Biochemist: The target is a DUF3892 domain-containing protein, or possibly one domain of it, and the binder is a nanobody.

Target: MEVENMTNRNGNKVPNQFIIIDDDENILFQSYNTIIAKIDGKNGKIFLDANYWDYSKTTGKYRNIFLNESKKETEKKIKSGEYELVDLN

Starting nanobody: QVQLVESGGGLVQPGGSLRLSCAASGFTFDIYRVGWYRQAPGKQRELVARFLPRRFVRYADSVKGRFTISGDNAKNTVYLQMNSLKPEDTAVYYCNAAEPSPKSPSDLEDYWGQGTQVTVSS

Predicted structure:
């Protein structure tokens, strides 16, 4: 398992926002103590935490950086089923 | 005929740099299924760098911050930039590509190149 602070758009490390590569090579975004998103390491499928994916302005900001897209794009992908809402916590 | 060809190896002094290339012939391959591995004499082959989905990369701890994997879709080529080389990096470096099996297309088969020697010595 590897853990690293997220880098903001200016290239600086950001406290309490983490990128995790787990032992199965999944990639997780963790904001403070909450897992927000998971990318399956084998097929690239994206899961978002059903309760917390858009919990706060801060979570949304760093989720957008992690996914490299806007909230509107994310909402469209949830609606279409490209992103799946699950309990990640 | 499916072939992976590594190039760019050689003899270099500690602290030096090399850039390895992995090119495929005989098939179109997904550069994001490509990884770099290495094997030193008397040791098992180990992962050096491999692409993960969505532009993430996994590096071996021993090369983090010094090596960078990258790819060029237009050239169907994957690179390994190796900086701040150490004697411990001496090994044969292999590229690996995972491709759908002709026998069972839902399964992936590993294809390996012949390897390129990297020697880091004063």
């Amino acid at each position: 398992m590897e853990v690293e602070n997220m880098t903001n758009r200016n290239g600086n490390k950001v406290p309490n926002q983490f990128i995790i590569i787990d032992d199965d090579e999944n990639i997780l975004f963790q904001s403070y103590n909450t897992i927000i998103a998971k990318i399956d390491g084998k097929n690239g499928k994206i899961f978002l935490d059903a309760n917390y994916w858009d919990y706060s302005k801060t979570t949304g900001k760093y989720r957008n950086i992690f996914l490299n897209e806007s909230k509107k794009e994310t909402e469209k992908k949830i609606k279409s089923g490209e992103y799946e809402l699950v309990d990640l916590n | 005929q499916v072939q992976l060809v590594e190039s760019g190896g050689g003899l270099v002094q500690p602290g030096g740099s090399l850039r390895l290339s992995c090119a495929a012939s005989g098939f179109t391959f997904d550069i994001y299924r490509v990884g770099w591995y290495r094997q030193a004499p008397g040791k098992q082959r180990e992962l050096v760098a491999r692409f993960l989905p969505r532009r993430f990369v996994r590096y071996a701890d021993s090369v983090k911050g010094r090596f960078t994997i990258s790819g060029d879709n237009a050239k169907n080529t994957v690179y390994l930039q190796m900086n701040s080389l150490k004697p411990e990096d001496t090994a044969v470096y292999y590229c690996n590509a995972a491709e759908p099996s002709p026998k069972s297309p839902s399964d992936l088969e590993d294809y390996w190149g012949q390897g390129t020697q990297v020697t880091v010595s004063s």

Where is the site?

Structural biologist: Numbering each chain sequentially, it includes the target's hydrophobic I21, I27, I39 and F66, acidic E2 and E25, and the G41–G44 loop. All structures and binding outcomes here are computed, not measured.

Biochemist: Each mutant builds on the best nanobody so far, the reference. What about D to P at position 30, P to F at 53 and P to L at 100?

Structural biologist: Predicted affinity falls sharply, with no reliable pose. Only P53, in CDR2, had lasting contacts, with target G41 and G44, but no single mutation can be blamed.

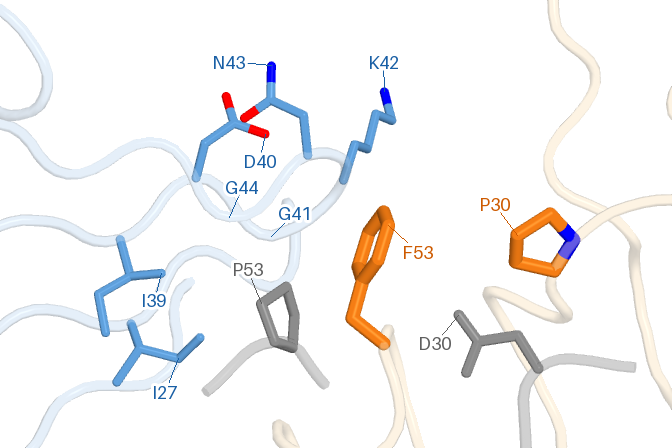
Mutations at 30 and 53 overlaid on the reference pose near target I39–G44, with old side chains gray, new ones orange and target residues blue. The close-ups each come from a single predicted structure, whose polar contacts are dashed; the text goes by what most predictions agree on, which may be fewer bonds.

Biochemist: R to K at position 33, P to F at 53 and D to E at 107?

Structural biologist: Predicted affinity rises, making this the reference. K33 in CDR1, unlike the arginine, forms a salt bridge with target E25 and a hydrogen bond to G41's backbone. F53 adds target I27 and I39 to proline's contacts, plausibly burying more hydrophobic surface. Position 107 stays uninvolved.

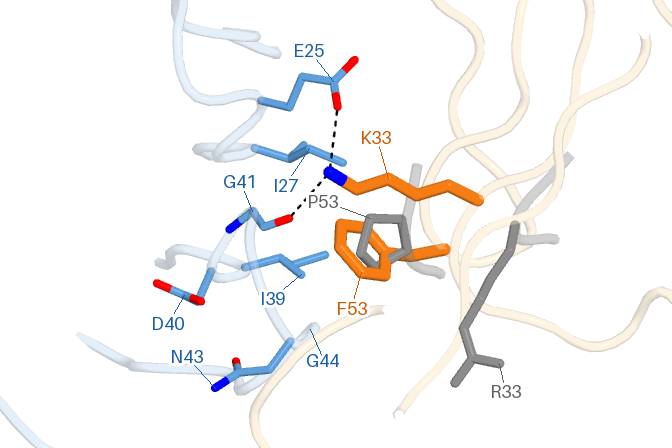
Mutations at 33 and 53, with target E25, I27, I39 and G41.

Biochemist: D to P at position 30, R to G at 55 and P to L at 100?

Structural biologist: Superior by the score, and the new reference. R55 gives up hydrogen bonding to the backbone of target I65 and F66, and no new residue makes lasting contact, leaving the gain unexplained. All the first mutant's mutations are now present, so context evidently matters.

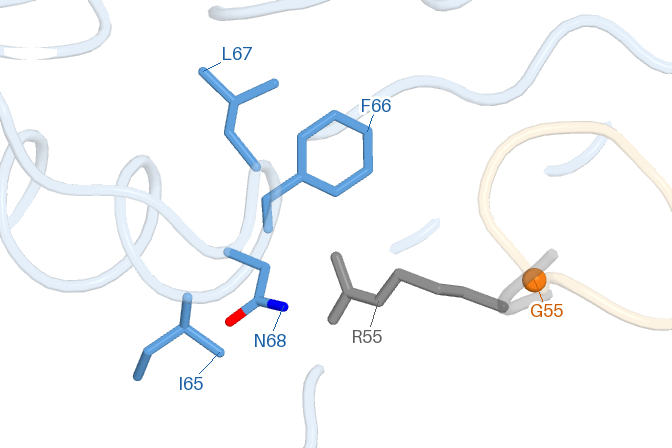
R to G at position 55, beside target I65–N68.

Biochemist: K to T at position 33, L to R at 52 and R to H at 58?

Structural biologist: Predicted affinity falls steeply, and the placement is uncertain. K33 and R58 both paired with target E25, while L52 lay against I21, E25 and I27. Losing two salt bridges and putting charge beside isoleucines could both hurt.

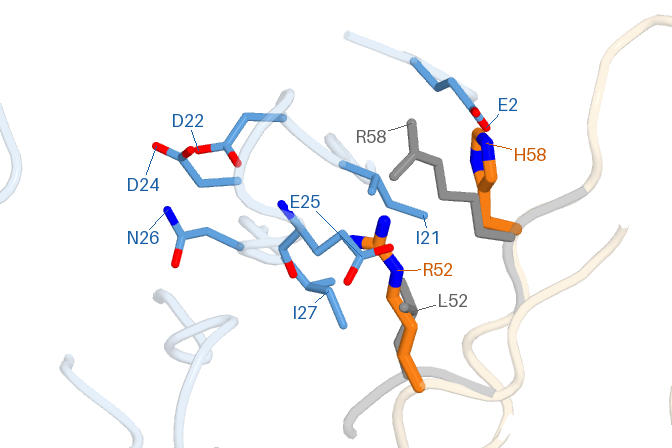
Mutations at 52 and 58 on the reference pose, near target E2, I21, E25 and I27.

Biochemist: F to L at position 53, R to I at 54 and L to P at 108?

Structural biologist: Far inferior by the score, without a dependable pose. F53 covered the target's G41–G44 loop, R54 met I39 and hydrogen-bonded to L67's backbone, and L108 grazed K42. Isoleucine's side chain cannot make that bond, which may contribute.

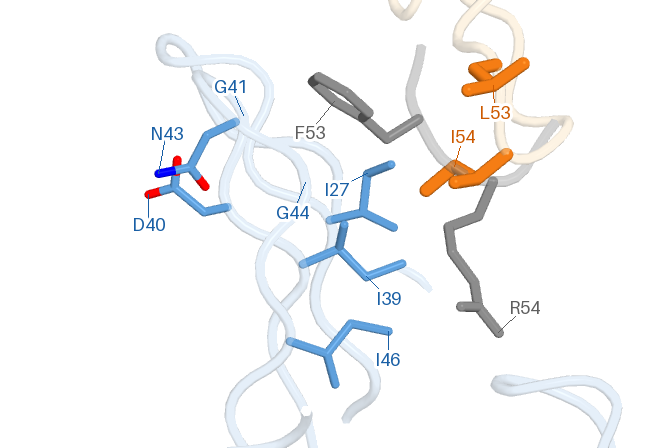
Mutations at 53 and 54 on the reference pose, near target I39, G44 and I46.

Biochemist: L to F at position 52, F to A at 53 and L to M at 108?

Structural biologist: Predicted affinity falls a long way, and no convincing complex emerges. A ring at 52 may crowd target I21 and I27, while alanine would leave much of the loop uncovered.

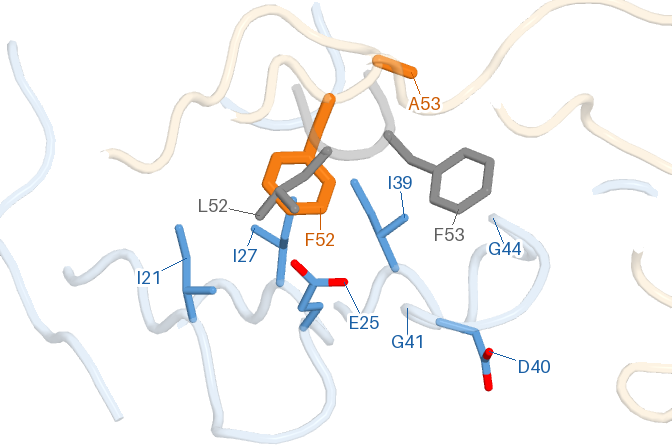
Mutations at 52 and 53, with target I21, I27 and G41.

Biochemist: R to H at position 50, F to Q at 56 and L to I at 108?

Structural biologist: Much inferior by the score, with doubtful docking. R50 formed a salt bridge with target E25, and F56 rested on I19, I27 and F66. Mostly neutral histidine and polar glutamine seem poor substitutes.

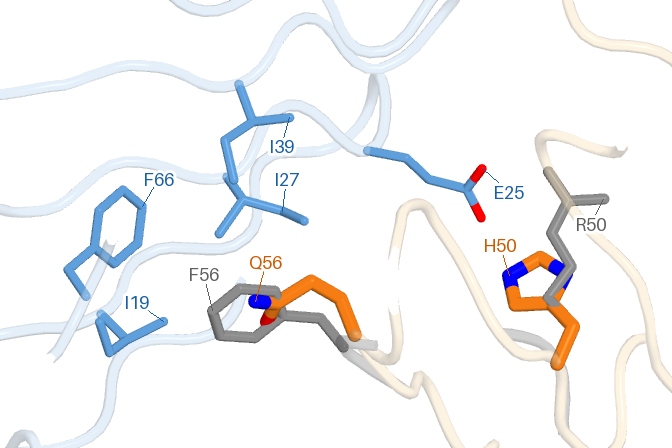
Mutations at 50 and 56 on the reference pose, near target I19, E25, I27 and F66.

Biochemist: F to S at position 53, R to V at 54 and V to Y at 57?

Structural biologist: Predicted affinity falls heavily, leaving the pose unresolved. Serine and valine probably cannot reach as F53 and R54 did. V57 only brushed target I21, and tyrosine's effect cannot be separated.

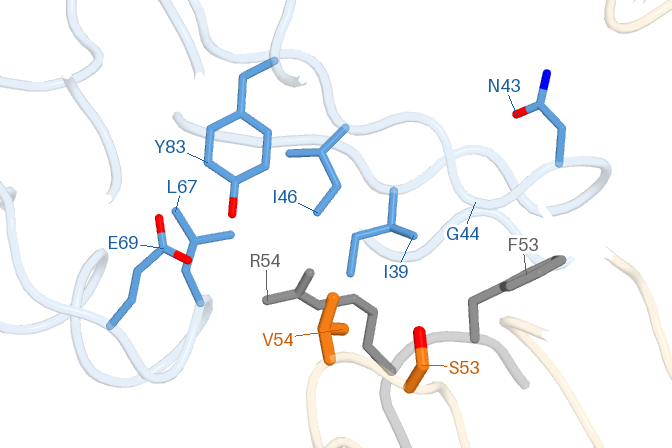
Mutations at 53 and 54, with target I39, G44 and L67.

Biochemist: Y to V at position 59, S to N at 106 and L to F at 108?

Structural biologist: Predicted affinity holds about level, so the reference stays. Position 59 loses a faint contact with target E2, while CDR3's 106 and 108 still just skim the loop at K42 or N43. These look like tolerant edge positions.

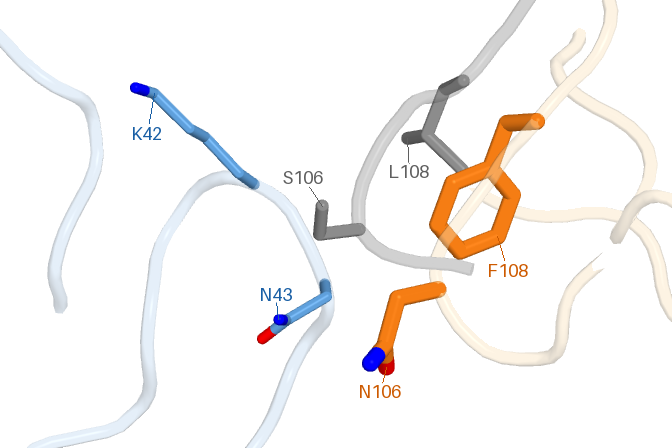
Mutations at 106 and 108, beside target K42 and N43.

Biochemist: F to P at position 53, S to Y at 106 and E to D at 109?

Structural biologist: By the score, it is far inferior. Y106 gains a backbone hydrogen bond to target K42, L100 reaches N43, and 109 stays uninvolved. But P53 keeps only G44 of the four loop contacts, the likeliest cost.

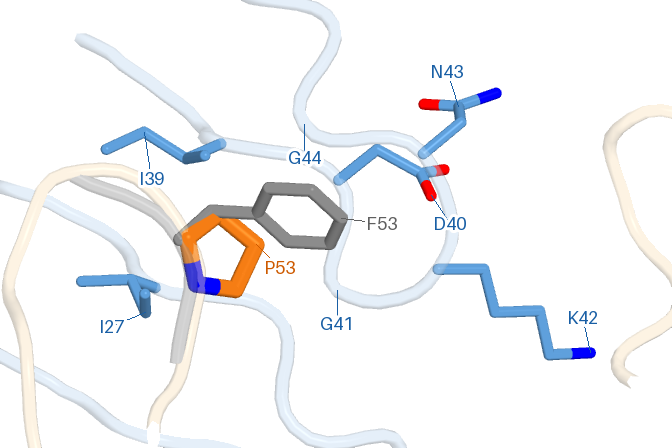
F to P at position 53, beside target I39–G44.

Biochemist: K to H at position 33, R to G at 50 and F to E at 53?

Structural biologist: Predicted affinity falls drastically, with no trustworthy pose. Two positive partners of target E25 go, and a carboxylate replaces the ring covering the loop, presumably suiting this acidic site badly.

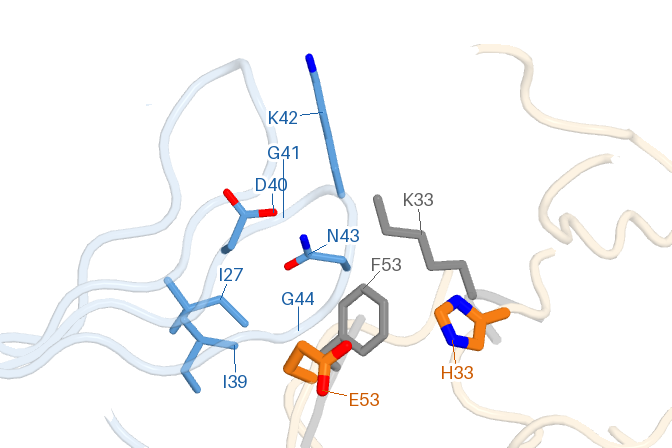
Mutations at 33 and 53 on the reference pose, near target I39–G44.

Biochemist: F to P at position 53, P to S at 102 and K to R at 103?

Structural biologist: Inferior by the score. P53 touches target I39, G41 and G44 but loses K42 and N43. K33 loses its bond to G41, though the binder's Y32 gains one to N43. Neither CDR3 position makes lasting contact, so suspicion again rests on proline.

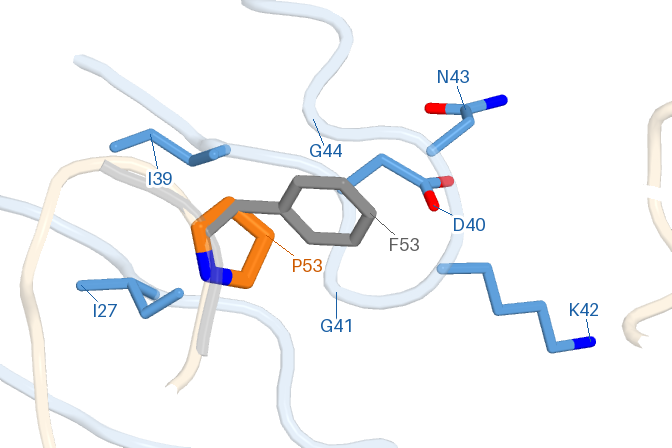
F to P at position 53, with target I27 and I39–G44.

Biochemist: R to S at position 50, V to I at 57 and L to I at 108?

Structural biologist: A large fall in predicted affinity, with no settled pose. The conservative mutations affect marginal contacts, so losing R50's salt bridge to target E25 is the likelier cause.

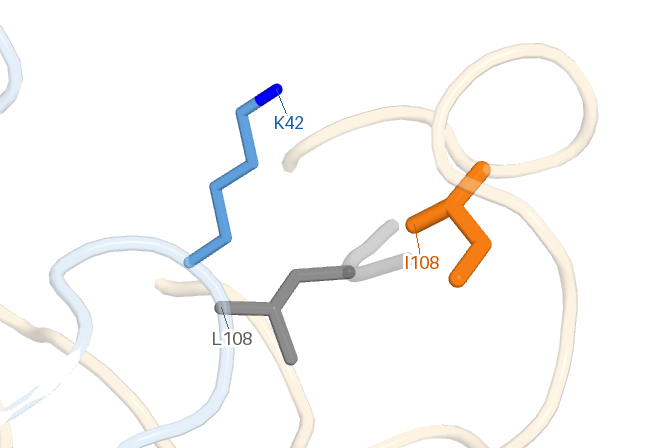
L to I at position 108 on the reference pose, near target K42.

Biochemist: Y to N at position 32, K to R at 103 and S to Y at 106?

Structural biologist: Predicted affinity rises, and this becomes the reference. Positions 32 and 103 remain uninvolved. Y106 turns serine's glancing contact into a backbone hydrogen bond with target K42, L100 settles against K42 and N43, and R58 reaches I21. With F53 retained, CDR3 may grip the loop better, though no mutation is isolated.

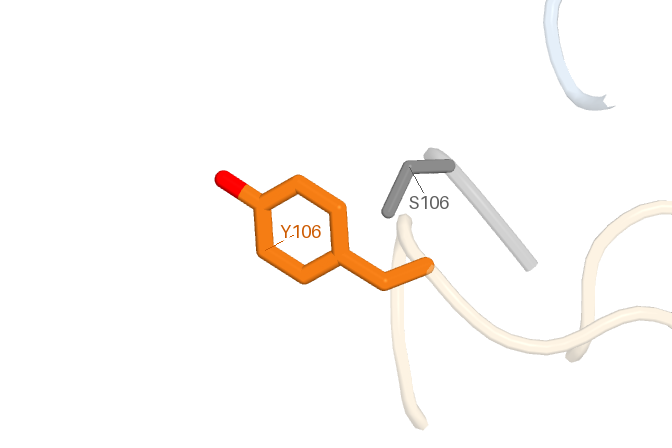
S to Y at position 106, with the old binder overlaid on the new pose.

Biochemist: R to L at position 54, R to Y at 58 and Y to D at 106?

Structural biologist: Greatly inferior by the score, with no credible pose. In the reference, R54 pairs with target E69, R58 with E2 and E25, and Y106 bonds to K42. Removing both arginines and adding an acid probably spoils the charge match.

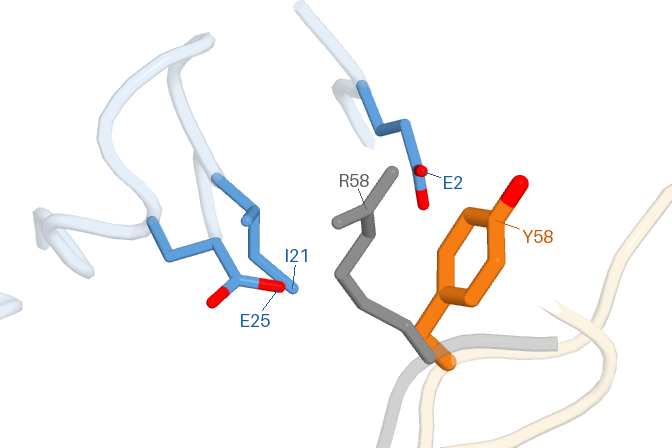
R to Y at position 58 on the reference pose, near target E2, I21 and E25.

Biochemist: F to S at position 56, V to L at 57 and L to I at 108?

Structural biologist: Predicted affinity falls sharply, and the docking is unreliable. Small, polar serine would probably expose target I19, I27, I39 and F66, which F56 covered. The mutations near target I21 and K42 are milder.

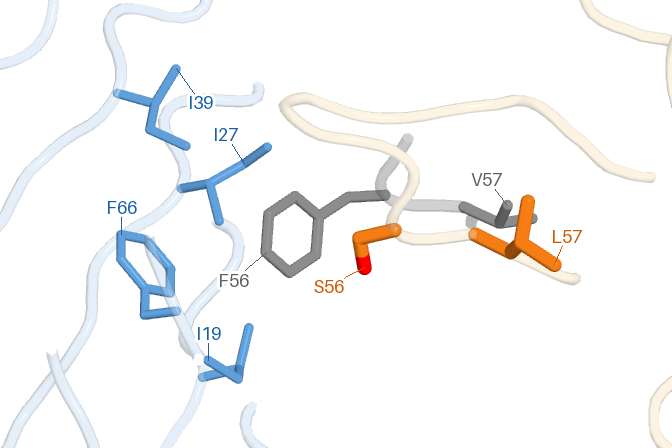
Mutations at 56 and 57 on the reference pose, near target I19, I27, I39 and F66.

Biochemist: Which design is best overall?

Structural biologist: The mutant that introduced N32, R103 and Y106, retaining P30, K33, F53, G55, L100 and E107. It is far superior to the start by the score, with a confidently predicted interface.

Final nanobody: QVQLVESGGGLVQPGGSLRLSCAASGFTFPINKVGWYRQAPGKQRELVARFLFRGFVRYADSVKGRFTISGDNAKNTVYLQMNSLKPEDTAVYYCNAAELSPRSPYELEDYWGQGTQVTVSS

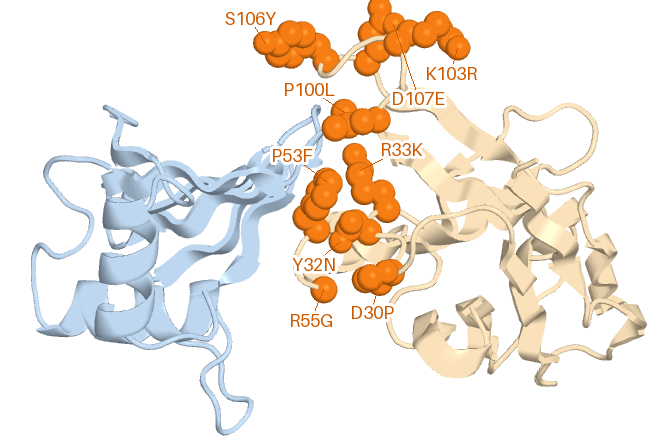
The final complex, target pale blue and binder pale orange, with mutated side chains as orange spheres.

Biochemist: What does this target want?

Structural biologist: The predictions favor a hydrophobic CDR2 core: L52 and F56 on the target's isoleucines, and F53 across its G41–G44 loop. Around it they favor long, positive side chains: K33, R50 and R58 for target E25, R54 for E69, and framework K64 for E4. In CDR3, L100, Y106 and L108 add peripheral contacts around target K42. Avoid shrinking the aromatic residues, making the core polar or stripping those charges, remembering that these inferences come from mutations made in groups.